The binder covered a mostly helical surface of EACC1, an effector-associated constant component from Streptomycetaceae. This surface combined alanines and other aliphatic residues with exposed tryptophans, an arginine and several acidic side chains.

Target sequence: MLMRLRVDGEGAEDELRSLREWLLDDPDIRYYATISWDSAPPEPGEMGATEWLQLVTDNGWQVANFAVAYLAWRRTRRSGCELTIERNGITVTIKGISDTEIAEHIERSLSGE

The starting design was an arginine-rich, two-helix minibinder of 63 residues: DDDRELDVDEAIRELYRITRRLARRMARRSGGRDAERIYKARYRFIRRIARKLVRHLARLARR

All structures and binding effects described here were inferred by computation, and none was measured. Each mutant was made from the best design so far, the incumbent, and compared with it. Changes were always in the binder.

## Mutant 1: positions 45 and 49

Helix 2 received Phe45 to Lys and Ile49 to Phe. The starting design could not be placed reliably on the target, so its contacts were unknown. Predicted binding was reduced. The mutant had no reliable placement either, leaving the added charge and the relocated ring both open to suspicion.

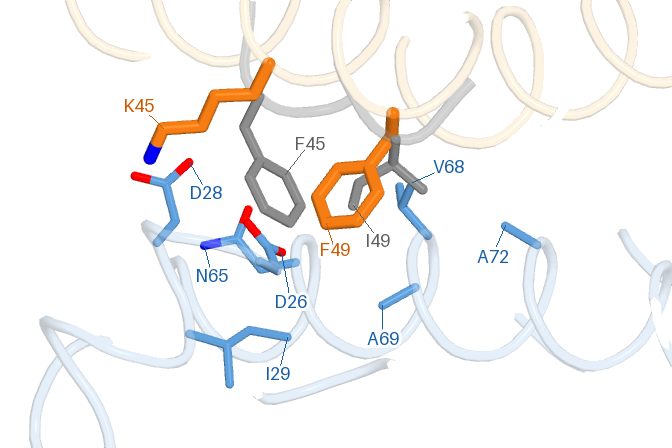
Phe45 to Lys and Ile49 to Phe, with old side chains in gray, new ones in orange and target residues, including Asp26, Asn65 and Val68, in blue. Throughout, dashed lines are the polar contacts of just the one model drawn; the description keeps to bonds found in a majority of the models.

## Mutant 2: positions 52 and 56

Lys52 to Val and His56 to Leu made two polar sites on helix 2 aliphatic. The calculation disfavored the pair, and the extra hydrophobic surface produced no well-defined complex.

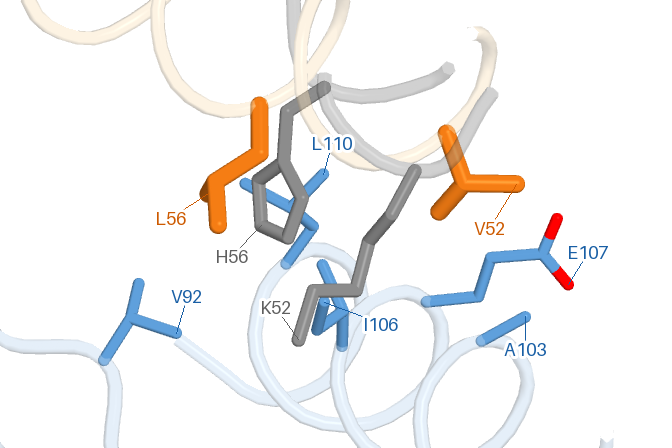
Lys52 to Val and His56 to Leu near target Ala103, Ile106 and Glu107, with the old binder overlaid on the new pose.

## Mutant 3: positions 29 and 57

Arg29 to Gly removed a charge from helix 1, while Leu57 to Phe added a ring to helix 2. Predicted binding was essentially unchanged and the docking stayed uncertain, so the starting design was kept.

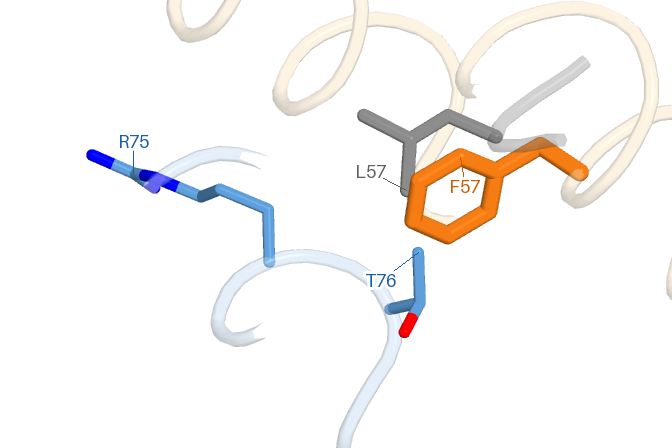
Leu57 to Phe beside target Arg75 and Thr76.

## Mutant 4: positions 4 and 48

Each helix gave up an arginine, through Arg4 to Lys and Arg48 to Gly. This was a poorer predicted binder. Glycine may have destabilized helix 2, though no dependable complex was available to check.

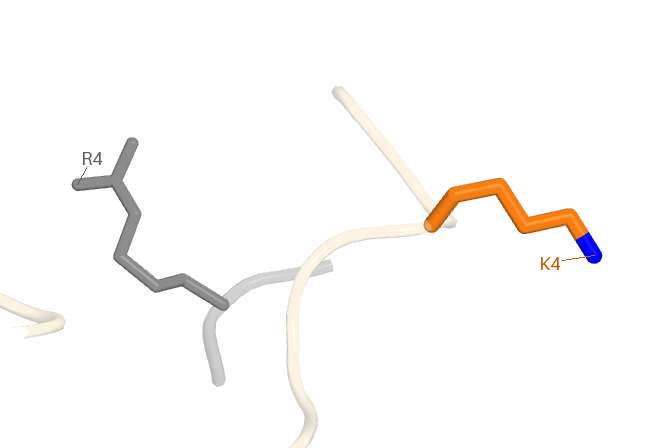
Arg4 to Lys, with the old binder overlaid on the new pose and no target residue near enough to draw.

## Mutant 5: positions 29 and 53

Arg29 to Tyr and Leu53 to Phe put a new aromatic ring on each helix. Predicted binding fell, for reasons the uncertain model could not reveal.

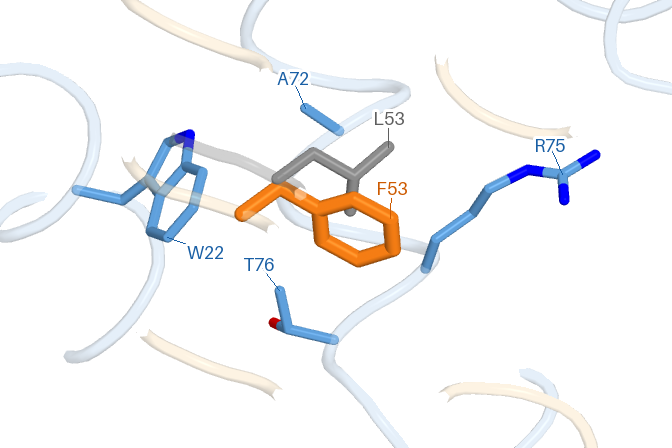
Leu53 to Phe among target Trp22, Ala72, Arg75 and Thr76.

## Mutant 6: positions 14, 15 and 45

Glu14 to Asp and Leu15 to Lys on helix 1 accompanied Phe45 to Met on helix 2. The trio was disfavored. Contacts remained unresolved, but aspartate's low helix propensity and the loss of hydrophobic bulk were both plausible costs.

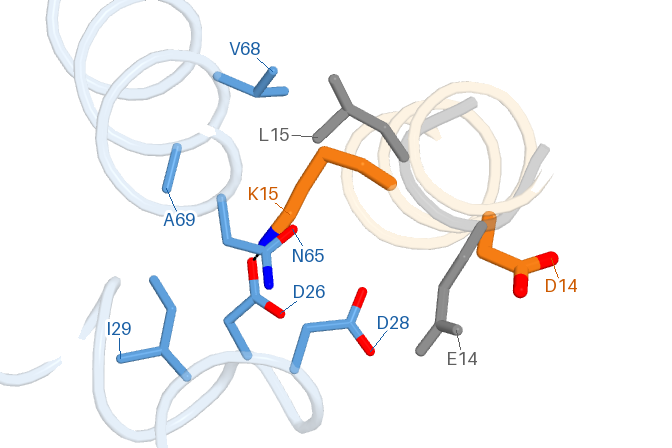
Leu15 to Lys and Glu14 to Asp near target Asp26, Asn65 and Val68, with the old binder overlaid on the new pose.

## Mutant 7: positions 11, 42 and 48

Ala11 to Gly altered helix 1, while Arg42 to Asp and Arg48 to Leu altered helix 2. The result was a poorer predicted binder, again without a settled orientation. A lower positive charge may have suited the acidic target less well.

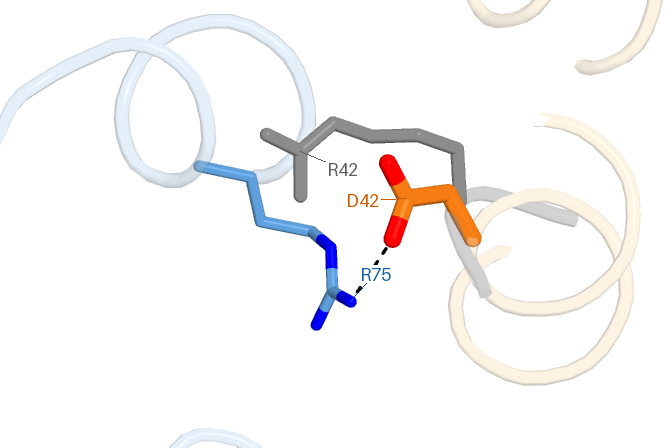
Arg42 to Asp near target Arg75, with the old binder overlaid on the new pose.

## Mutant 8: positions 22 and 48

Leu22 to Tyr enlarged a helix 1 side chain, and Arg48 to Lys exchanged one cation for another on helix 2. The calculation preferred the incumbent and offered no trustworthy contacts to explain why.

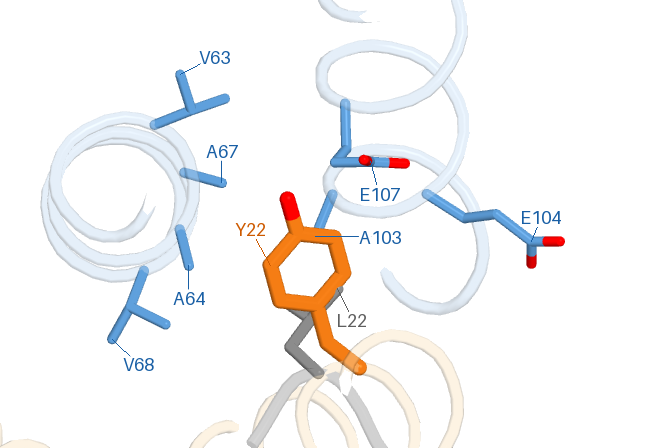
Leu22 to Tyr with target residues including Ala64, Ala67 and Glu107.

## Mutant 9: positions 7, 29 and 48

Arg48 to Lys returned, now with Asp7 to Trp and Arg29 to Val at opposite ends of helix 1. Predicted binding was reduced. With the complex still ill defined, the shared lysine could not be separated from its companions.

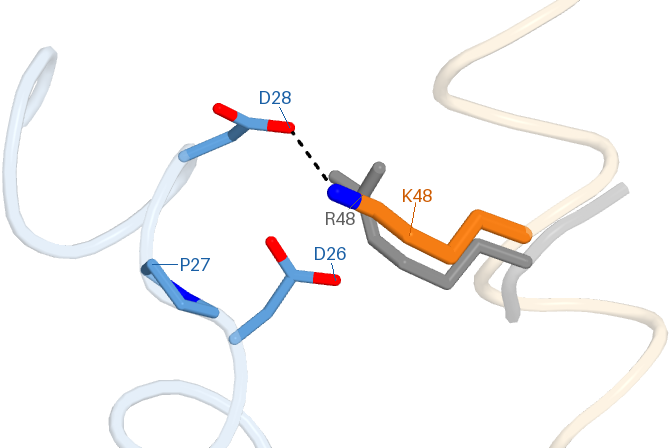
Arg48 to Lys beside target Asp26, Pro27 and Asp28.

## Mutant 10: positions 18 and 42

Ile18 to Tyr placed a ring midway along helix 1, and Arg42 to Val put a short, neutral side chain on helix 2. The calculation disfavored this combination, which also lacked an interpretable interface.

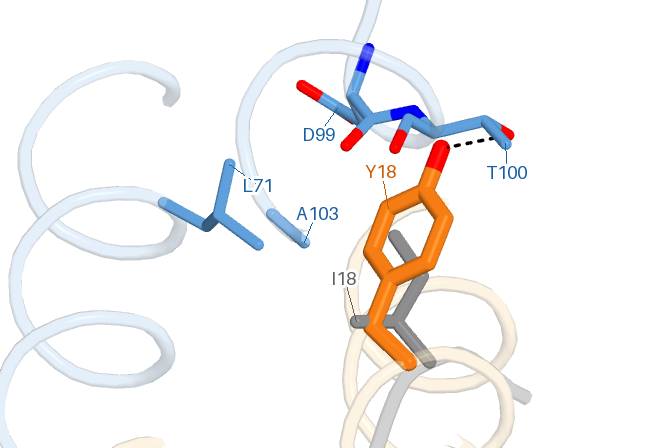
Ile18 to Tyr among target Leu71, Asp99, Thr100 and Ala103.

## Mutant 11: positions 14 and 45

Glu14 to Ile and Phe45 to Ile gave each helix another beta-branched residue. Predicted binding declined, and the placement was too doubtful to suggest a cause.

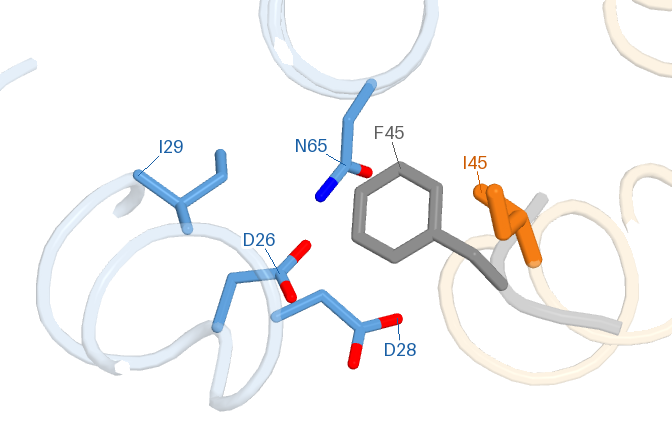
Phe45 to Ile near target Asp26, Asp28, Ile29 and Asn65.

## Mutant 12: positions 14, 45 and 48

Glu14 to Leu on helix 1 joined Phe45 to Leu and Arg48 to Trp on helix 2. This made a poorer predicted binder. Trading two charges for hydrophobic groups did not settle the docking, and the starting design remained the incumbent.

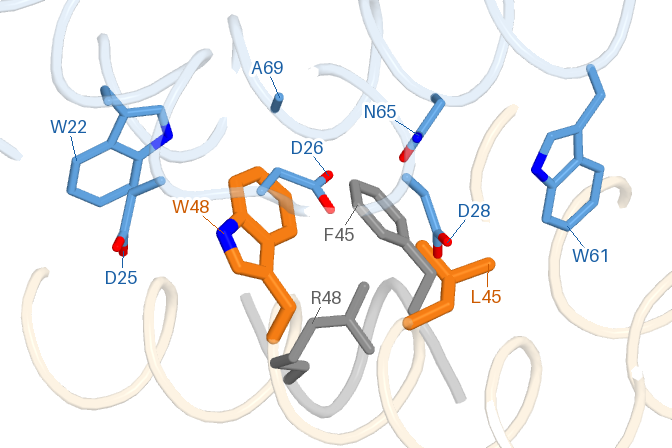
Phe45 to Leu and Arg48 to Trp with target residues including Trp22, Asp26, Asp28 and Asn65.

## Mutant 13: positions 42 and 46

Arg42 to Val and Ile46 to Thr shrank two residues a turn apart on helix 2, neither with known contacts. Predicted binding was greatly improved, and this mutant became the incumbent.

The binder now had a well-defined position, with its Val42 against target Ala64 and its Thr46 against target Val68. Such small target side chains probably rewarded a close approach by compact partners. Val42 had also appeared in the disfavored mutant 10, so either Tyr18 had masked its benefit or Thr46 mattered here, alone or with the valine.

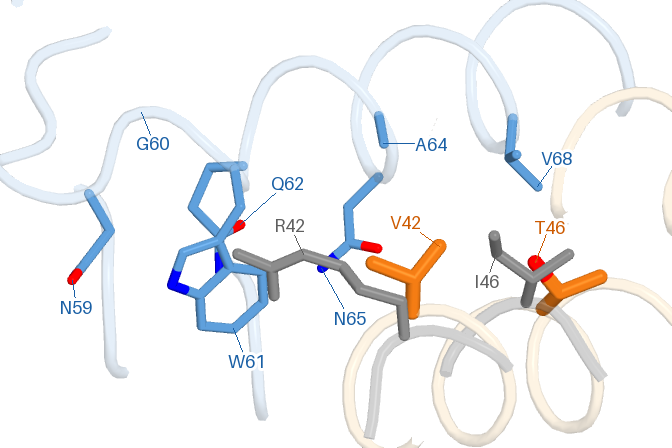
Arg42 to Val and Ile46 to Thr facing target residues including Trp61, Ala64 and Val68.

## Mutant 14: positions 1 and 49

Asp1 to Ser changed the binder's terminus, which had no persistent target contact. Ile49 to Gln changed a helix 2 residue that lay against target Val68 and Ala69. The calculation favored the pair, and both changes were carried forward.

Gln49 kept those contacts and added a hydrogen bond to target Trp22, although binder Leu15 lost its packing with target Ala72. Glutamine's methylenes could plausibly pack while its amide reached a polar partner. Ser1 remained unengaged, making Gln49 the likelier contributor, but neither was tested alone.

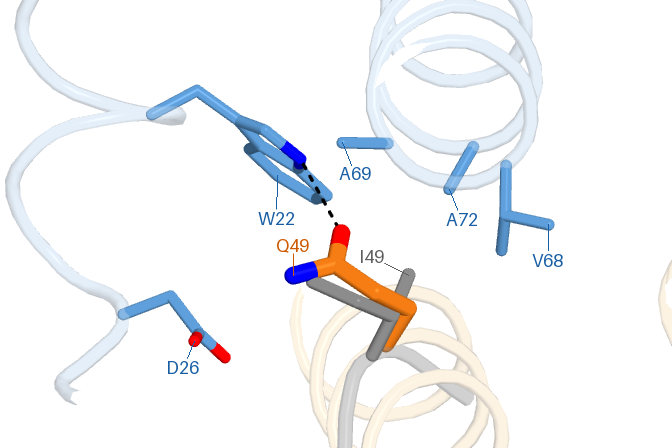
Ile49 to Gln with target residues including Trp22, Val68 and Ala69.

## Mutant 15: positions 10 and 45

Glu10 to Asp, at a helix 1 site with no lasting target contact, came with Phe45 to Leu. The Phe45 ring had nestled among target Asp26, Ile29, Asn65, Val68 and Ala69. Predicted binding was sharply reduced.

Leu45 reached only Asn65 and Val68. Binder Val42 and Thr46 lost their packing, while binder Leu15 met target Leu71 and Ala72, and binder Thr19 met Val68. This suggested that the binder had shifted toward helix 1 once the ring no longer filled its site, although Asp10 could have contributed.

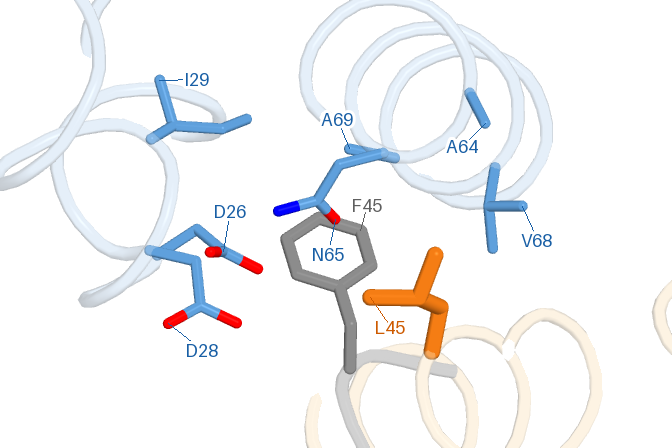
Phe45 to Leu with target residues including Ile29, Asn65, Val68 and Ala69.

## Mutant 16: positions 41 and 48

Helix 2 received Ala41 to Gly and Arg48 to Leu. The alanine had rested on target Trp61, and the arginine had formed salt bridges with target Asp26 and Asp28. The calculation strongly disfavored this mutant.

Gly41 only grazed target Trp61 and Asn65, and Leu48 hardly reached Asp28. Binder Ile38 also lost its packing with Trp61, as did binder Arg25 and Met26 with target Glu107. New contacts between helix 1 and target alanines apparently could not make up for the lost salt bridges and packing.

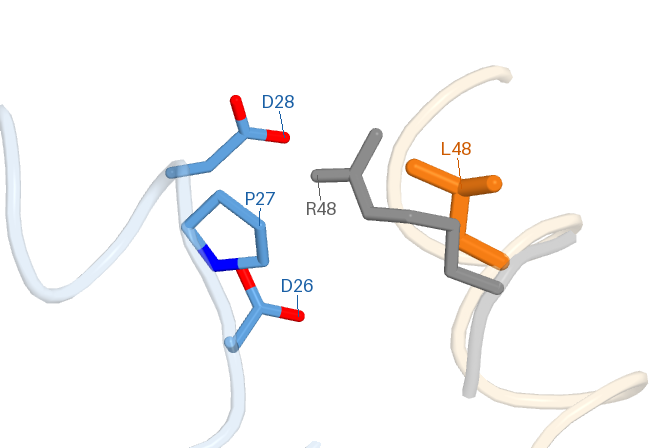
Arg48 to Leu beside target Asp26, Pro27 and Asp28.

## Mutant 17: positions 15 and 53

Leu15 to Ile altered a helix 1 residue that lightly brushed target Val68, Leu71 and Ala72. Leu53 to Phe enlarged a helix 2 residue seated against target Ala72 and Arg75. The mutant was a far poorer predicted binder.

It could no longer be placed with confidence. The ring may have been too bulky, or the branched isoleucine may have disturbed the binder's own packing. Phe53 had also featured in the disfavored mutant 5, likewise with another change.

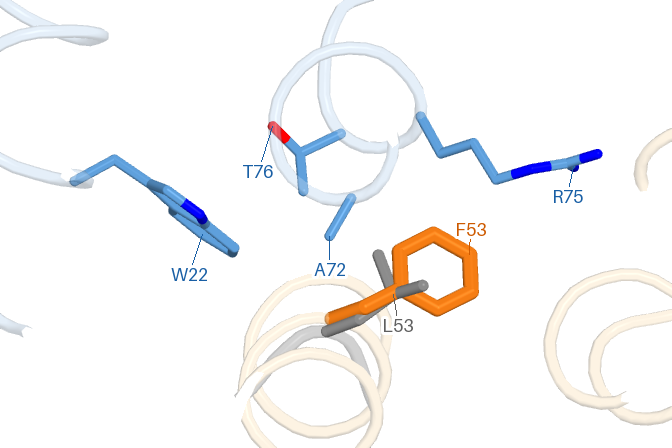
Leu53 to Phe near target Trp22, Ala72, Arg75 and Thr76.

## Mutant 18: positions 7, 38 and 56

Asp7 to Tyr on helix 1 joined Ile38 to Val and His56 to Phe on helix 2. Asp7 had no regular target partner, Ile38 touched target Trp61, and His56 lay against target Trp22 and Thr76. Predicted binding improved, and all three changes were kept.

Tyr7 formed a hydrogen bond to target Arg75, Val38 retained Trp61, and Phe56 retained only Thr76. Binder Met26 gained packing with target Ala64, and binder Val42 with Trp61, while binder Leu22 and Leu53 parted from target Glu107 and Ala72, respectively. Tyrosine's longer reach or a snugger fit around Trp61 could have explained the gain.

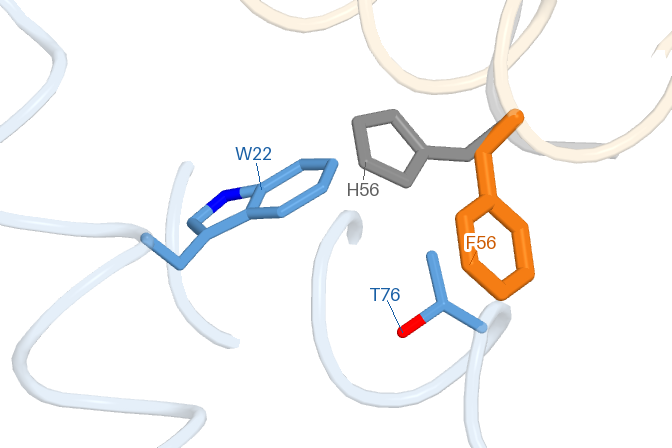
His56 to Phe beside target Trp22 and Thr76.

## The resulting design

Mutant 18 was the best overall, a far better predicted binder than the start, with a confidently modelled interface. It carried Asp1 to Ser, Asp7 to Tyr, Ile38 to Val, Arg42 to Val, Ile46 to Thr, Ile49 to Gln and His56 to Phe.

Final sequence: SDDRELYVDEAIRELYRITRRLARRMARRSGGRDAERVYKAVYRFTRRQARKLVRFLARLARR

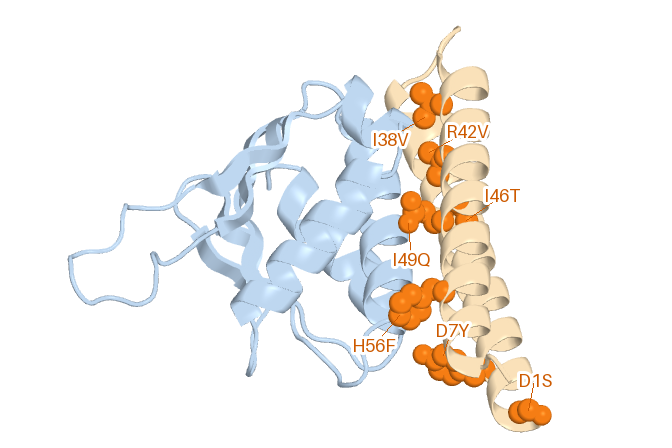
The final complex, with the target in pale blue, the binder in pale orange and side chains that differ from the start as orange spheres.

The predictions favored a binder helix with compact residues at 38, 41, 42 and 46 lying over target Trp61, Ala64 and Val68. Alongside them, binder Phe45 spanned the gap between target Ile29 and Val68, Gln49 offered a hydrogen bond to target Trp22, and Leu53 and Phe56 covered target Arg75 and Thr76. Helix 1 added hydrophobic packing from Ile18, Leu22 and Met26, plus the Tyr7 hydrogen bond.

Positive charges met both acidic flanks in the model. Binder Arg48 and Lys52 paired with the target's Asp25, Asp26 and Asp28 cluster, and binder Arg21, Arg25 and Arg29 with target Glu104 and Glu107.

Because changes always came in groups, the cautions were inferences, but every mutant that replaced binder Phe45 or Arg48, or put phenylalanine at 53, was disfavored. The calculations favored keeping that ring and that arginine, and avoiding extra bulk where the helices of binder and target met most closely.